# Reshaping a helical minibinder for a streptococcal DUF6054 protein

The starting design is a 91-residue minibinder that lays its fourth and fifth helices across the β-sheet of a DUF6054 family protein from Streptococcus. All structures and outcomes here are computed, and experiments could disagree.

Target: MDLRAKQLIGNFSATLEEVTALLKEQLEGKLIFESWRTTTDTKVVLLIFEYYYIVSGGAVFSNSESSSLTIMLTQNPDYQTADLVGSGHGGRMFSEIGQNWSHVLDAEKILYRNGFSNYR

Starting binder: PPSLSDAEVKEIAEEIMAAVNEEEPDDAVYELLKNLSKNSLLRIIDELIKRVTNPIIAEILEELREARAKQPVSHSQLVNALVLLLFVDQQ

Predicted complex (target, then binder):
Amino acid sequence: MDLRAKQLIGNFSATLEEVTALLKEQLEGKLIFESWRTTTDTKVVLLIFEYYYIVSGGAVFSNSESSSLTIMLTQNPDYQTADLVGSGHGGRMFSEIGQNWSHVLDAEKILYRNGFSNYR
Amino acid sequence: PPSLSDAEVKEIAEEIMAAVNEEEPDDAVYELLKNLSKNSLLRIIDELIKRVTNPIIAEILEELREARAKQPVSHSQLVNALVLLLFVDQQ
């Protein structure tokens, strides 16, 4: 299955706050959006990370050559979930092989170490 | 790019909601949204917020809309987050 969008389920070994702190600490992207919502029994966070990348030949491109990673973490009494999607630079979502998927994989490693596993 | 009519905005919003109800979003949805003007995208998001079933997701979409309008969230970042949030809402 392609890794364009990924959904994981968590086992409550870490809180959403702990996972968010690890993502911020360990991911190389710049956090540009963070929004928390808490109700009586549900907590949600949406995170957007921006990445710069190096093209073959070693050059660093401007913001028009950046990519992004979007992560939604959800927790209620029954489950924790993480939903991830990556995109290519310049609005070319899913058109550039490896770039958007490598950022998703980096986040998945962190999540796997913290009680998440493949849901689908 | 030409300005969308109110009817076109509603029709596009309905098409997006229908597309995210499938098991996997169509790449055509991403391409359509990426090619909209900033104003058109924000108008379509306003229609989508009316159709979202989860009030938590509706609140996050409203905040993203404000972040695009006022703060540095790019067009492509908003489109990516929008599709993710709609997909989760429609599960």

Helix 4 covers target Phe33, Arg37 and Leu46, while helix 5 reaches target Glu50, Thr70, Met72 and Val85. Each candidate makes substitutions in the incumbent, the best binder so far.

## 1. D26N, L64R, V73Y

Binder Leu64 and Val73 rest against target Phe33, while Asp26 has no steady partner. Predicted affinity after these substitutions: sharply reduced. No reliable pose emerges, perhaps because arginine brings charge into a nonpolar patch.

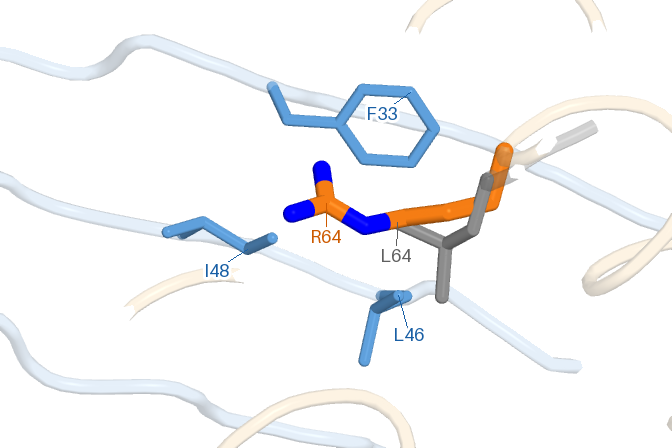
L64R near target Phe33, Leu46 and Ile48, with the old side chain gray, the new one orange and target residues blue. The close-ups each come from a single predicted structure, whose polar contacts are dashed; some don't hold up in repeat predictions, and the text doesn't count them.

## 2. I60T, N80S, L84A

Binder Ile60 contacts target Arg37, Val44 and Leu46; Leu84 covers target Thr70, Asp83 and Val85; Asn80 grazes the sheet. This mutant should bind far less avidly than the incumbent. The pose moves, and Thr60 hydrogen-bonds to target Arg37, but the smaller side chains give up target Val44 and Asp83. Lost nonpolar bulk is a likely cause.

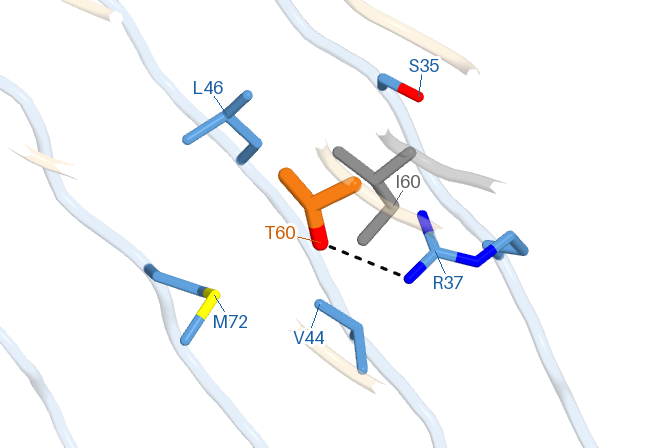
I60T near target Arg37, Val44 and Leu46.

## 3. D27K, I60V, A67M

Ile60 changes again, along with binder Ala67, which touches target Phe33, and the unengaged Asp27. The variant is modelled as a severely compromised binder. Val60 loses target Val44, Met67 finds no new partner, and the pose shifts. Valine may underfill its site, or methionine may crowd the ring.

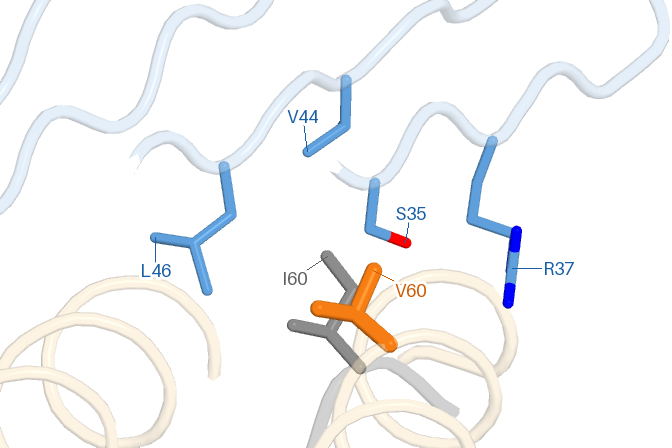
I60V near target Arg37, Val44 and Leu46.

## 4. D27N, E59R, L64I

Binder Glu59 forms a salt bridge with target Arg37, Leu64 meets target Phe33, and Asp27 is free. The prediction is that these substitutions greatly weaken binding. The model cannot place the binder with confidence; repulsion between binder Arg59 and target Arg37 is plausible.

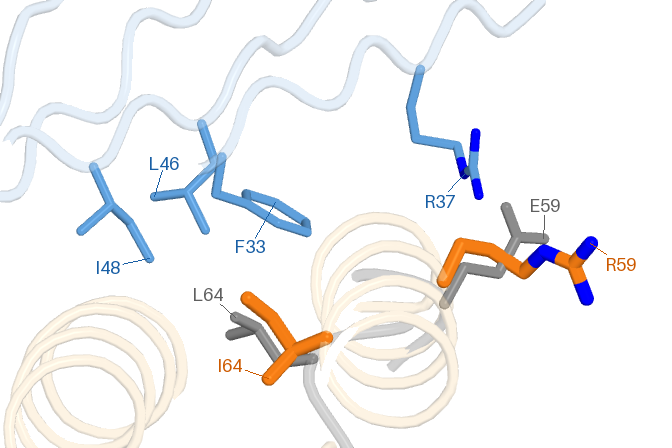
E59R and L64I near target Phe33 and Arg37.

## 5. D27Q, S76I, N80Q

Binder Asp27 and Ser76 lack steady contacts, and Asn80 skims target Ser68, Thr70, Val85 and Ser87. Computed affinity: reduced. Gln80 hydrogen-bonds to target Ser68, Thr70 and Ser87, while binder Val88 loses target Asp83. Added hydrogen bonds do not guarantee a better design.

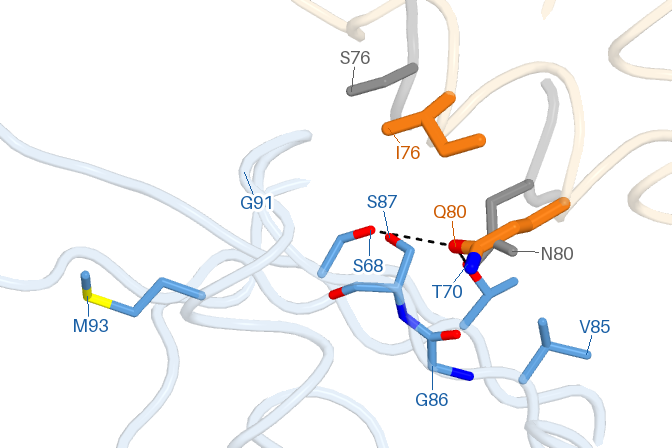
N80Q and S76I near target Ser68, Thr70 and Ser87.

## 6. S76I, Q77S, F87M

Binder Gln77 touches target Ile32 and Ile48 and hydrogen-bonds to target Glu50; Ser76 and Phe87 are unengaged. This mutant should bind more avidly, and it becomes the incumbent. Ser77 hydrogen-bonds to target Glu50 and Ser68, and Ile76 meets target Gly88. The pose shifts, and the binder's Ser74 backbone also engages target Glu50. A shorter residue at 77 may let the helix settle, although no substitution is tested alone.

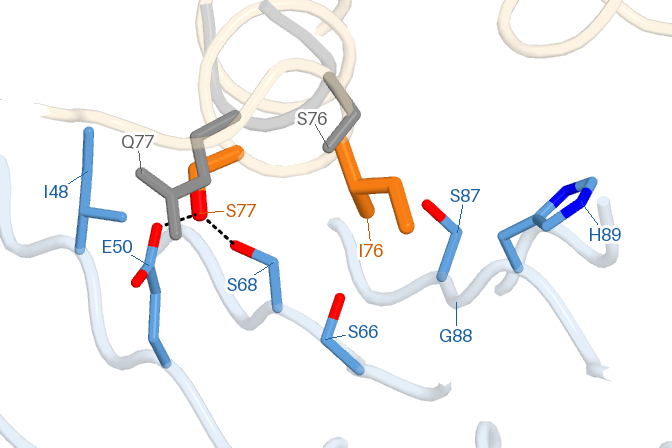
Q77S and S76I near target Glu50, Ser68 and Gly88.

## 7. E59D, V73F, N80R

In the new incumbent, Glu59 pairs with target Arg37, Val73 touches target Ile32, and Asn80 hydrogen-bonds to target Ser68 and Ser87. The variant is predicted to be a much poorer binder. Phe73 adds target Phe33, but Asp59 loses the salt bridge and Arg80 the bond to target Ser68. Binder Ile57 and Leu84 both leave target Met72, suggesting that the added bulk disturbs the fit.

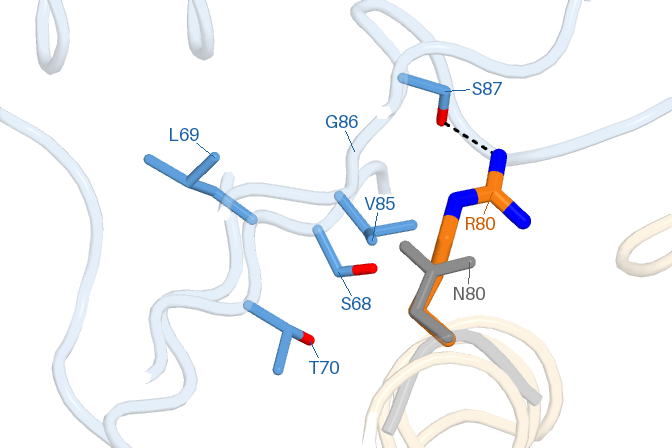
N80R near target Ser68, Val85 and Ser87.

## 8. E59H, L84I, Q91K

Binder Glu59 holds target Arg37, Leu84 spans target Thr70, Met72 and the strand from Asp83 to Val85, and Gln91 brushes target Gln7. The expectation is that these substitutions weaken binding. Both binder salt bridges to target Arg37, from positions 59 and 63, disappear, and Ile84 loses the target's own Leu84. Either change could contribute.

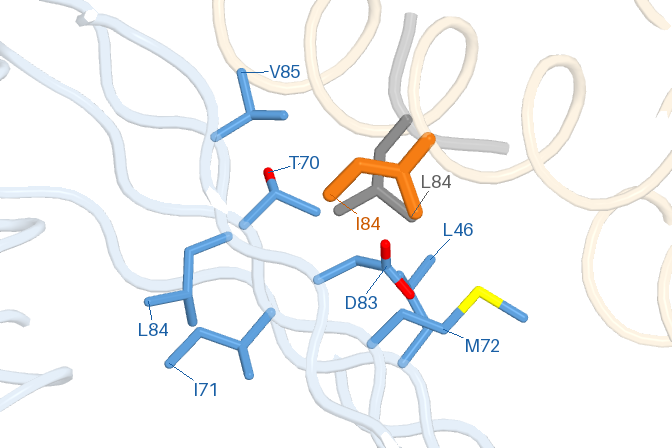
L84I near target Thr70, Met72, Leu84 and Val85.

## 9. E63Y, S77F, A81R

Binder Glu63 bonds to target Ser35 and Arg37, Ser77 bonds to target Glu50 and Ser68, and Ala81 lies lightly against target Ile48 and Thr70. Modelled affinity: greatly reduced. No dependable pose is found, probably because these larger side chains leave the helices too little room.

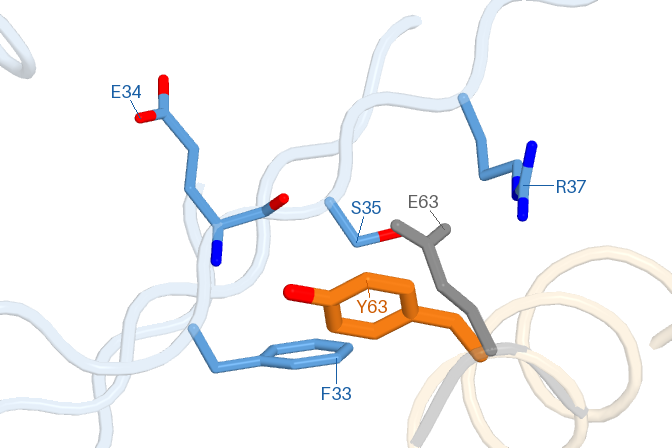
E63Y, laid onto the incumbent's pose, near target Phe33, Ser35 and Arg37.

## 10. E59Q, E63Q, N80L

Binder Glu59 and Glu63 both pair with target Arg37, and Asn80 bonds to target Ser68 and Ser87. This mutant should bind about as well as the incumbent, which stays. Gln63 hydrogen-bonds to target Ser35 and Arg37, while Leu80 lies along target Ser68 and Val85 to Ser87. The salt bridges seem dispensable, unless leucine offsets their loss.

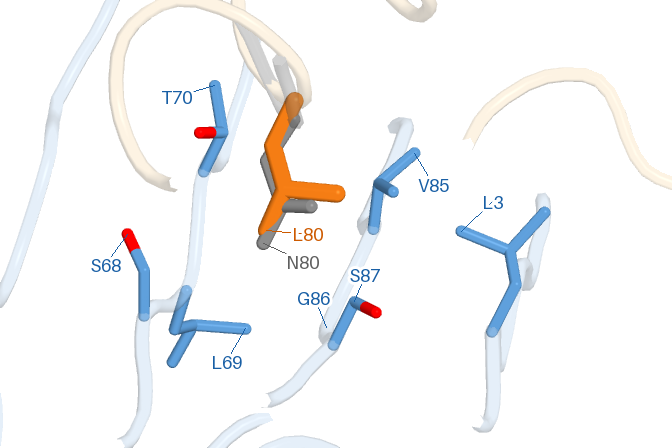
N80L near target Ser68, Val85, Gly86 and Ser87.

## 11. E59V, L64I, A81T

Binder Glu59 engages target Arg37, Leu64 touches target Phe33, and Ala81 grazes target Ile48 and Thr70. The variant is modelled as roughly equivalent and is not kept. Val59 stays against target Arg37, Ile64 adds target Leu46, and Thr81 hydrogen-bonds to target Thr70, while binder Leu85 loses target Leu46. L64I is tolerated here, so it probably does not explain candidate 4 alone.

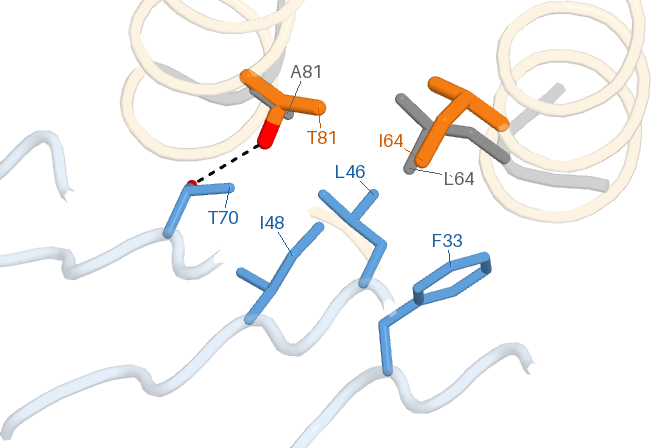
A81T and L64I near target Phe33, Leu46, Ile48 and Thr70.

## 12. D27F, Y30L, A67S

Binder Tyr30 touches target Met1, Asp27 just reaches it, and Ala67 meets target Phe33. The prediction is essentially unchanged binding, so the incumbent stands. Phe27 and Leu30 have no steady partners, suggesting that this edge contributes little. Ser67 remains small and keeps target Phe33.

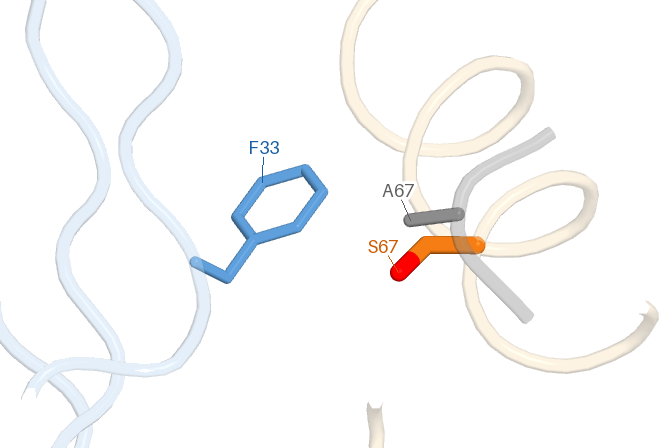
A67S beside target Phe33.

## 13. E22S, S74R, N80T

Binder Ser74 hydrogen-bonds to target Glu50, Asn80 bonds to target Ser68 and Ser87, and Glu22 is unengaged. Predicted affinity: improved, making this the incumbent. Arg74 keeps the backbone bond to target Glu50, lies against target Tyr52 and hydrogen-bonds to target Ser66. Thr80 bonds to target Ser68 and Thr70 while covering target Val85 to Ser87, and binder Asp26 gains a bond to target Ser87. Threonine's hydroxyl and methyl plausibly suit this mixed surface, though Arg74 may matter as much.

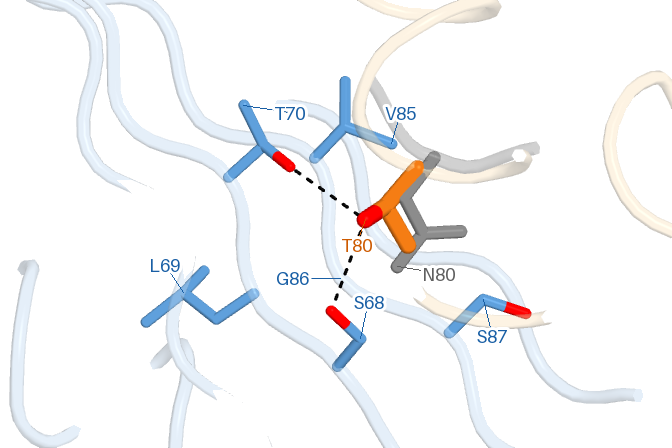
N80T near target Ser68, Thr70, Val85 and Ser87.

## 14. Y30L, E63Q, R74K

Binder Tyr30 contacts target Met1 and Glu65, Glu63 bonds to target Ser35 and Arg37, and Arg74 reaches target Glu50, Tyr52 and Ser66. This mutant should bind much like the incumbent, which is retained. Leu30 keeps only target Met1, Gln63 loses its polar bonds, and Lys74 keeps target Glu50 and Tyr52. The bond to target Ser66 appears optional.

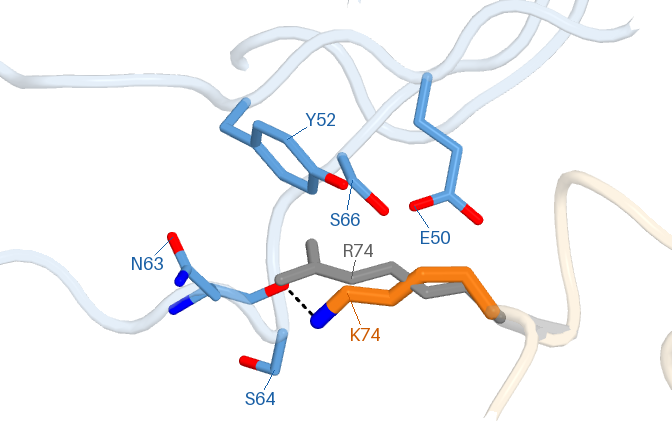
R74K near target Glu50, Tyr52 and Ser66.

## 15. I60M, L64E, A81V

Binder Ile60 contacts target Arg37 and Leu46, Leu64 meets target Phe33, and Ala81 sits against target Ile48 and Thr70. The variant is expected to be a badly compromised binder. Met60 and Val81 widen their contacts, but Glu64 hardly reaches target Phe33, and binder Arg74 loses its hold on target Glu50, Tyr52 and Ser66. A carboxylate in this nonpolar patch is a likely liability.

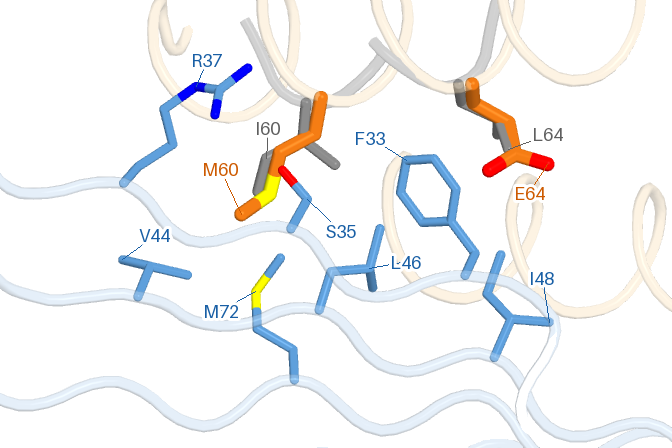
I60M and L64E near target Phe33, Arg37, Val44 and Leu46.

## 16. I56F, A67L, I76W

Binder Ile56 touches target Arg37, Thr39 and Val44; Ala67 meets target Phe33; Ile76 contacts target Met1, Ser67, Ser68 and Ser87. The model suggests that these substitutions weaken binding. Phe56 adds target Thr42 and Leu67 keeps target Phe33, but Trp76 touches only target Ser87 and Gly88. Helix 2 also releases target Met1, possibly displaced by the bulky indole.

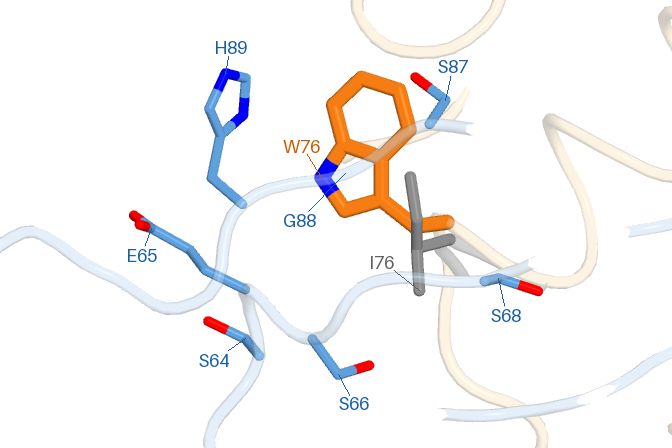
I76W near target Ser68, Ser87 and Gly88.

## 17. D27E, S77L, T80E

Binder Asp27 bonds to the backbone of target Met1, Ser77 to target Glu50 and Ser68, and Thr80 to target Ser68 and Thr70. Computed affinity: sharply reduced. Glu80 bonds extensively, but Leu77 trades its hydrogen bonds for target Ile32 and Ile48, and helix 2 loses contacts with target Met1, Leu3 and Ser87. Burying glutamate and removing the serine hydroxyl may both be costly.

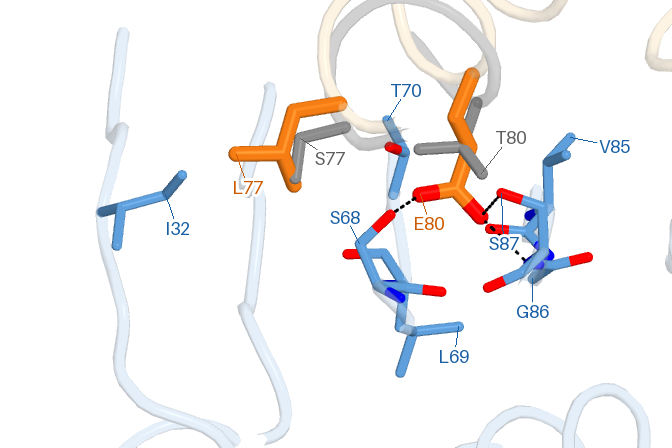
T80E and S77L near target Ile32, Ser68, Thr70 and Ser87.

## The resulting design

Candidate 13 is the best overall, carrying E22S, S74R, S76I, Q77S, N80T and F87M. Its modelled interface is confident, and it is predicted to bind better than the start.

Final binder: PPSLSDAEVKEIAEEIMAAVNSEEPDDAVYELLKNLSKNSLLRIIDELIKRVTNPIIAEILEELREARAKQPVRHISLVTALVLLLMVDQQ

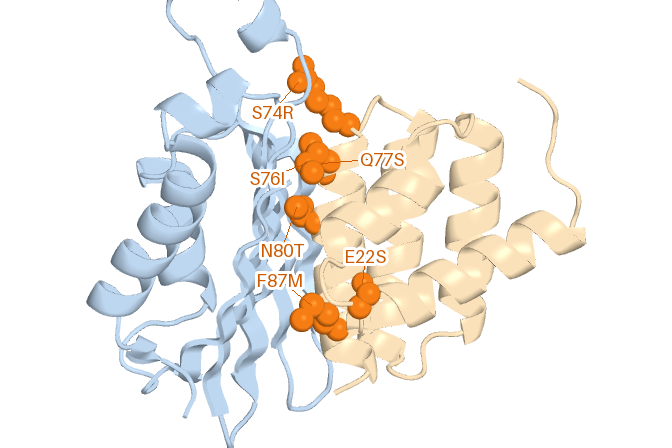
The final complex, with the target pale blue, the binder pale orange and substituted side chains as orange spheres.

## What this target wants

The predictions favor an aliphatic core on the binder: Ile60 over target Leu46, leucine or isoleucine at 64 against target Phe33, and Leu84 over target Thr70, Met72 and Val85. Binder Ile56, Ile57, Leu85 and Val88 complete it.

Beside that core, they favor compact hydroxyl residues, with Ser77 facing target Glu50 and Ser68, and Thr80 facing target Ser68 and Thr70. At the rim, they favor Ile76 and arginine or lysine at 74 against target Tyr52. Binder positions 59 and 63 can be glutamate or neutral glutamine beside target Arg37.

Since substitutions always came in groups, the warnings are inferences. The predictions argue against replacing Ile60 or Leu84, putting charge at 64 or 80, placing arginine at 59, and adding large side chains at 67, 77 or 81.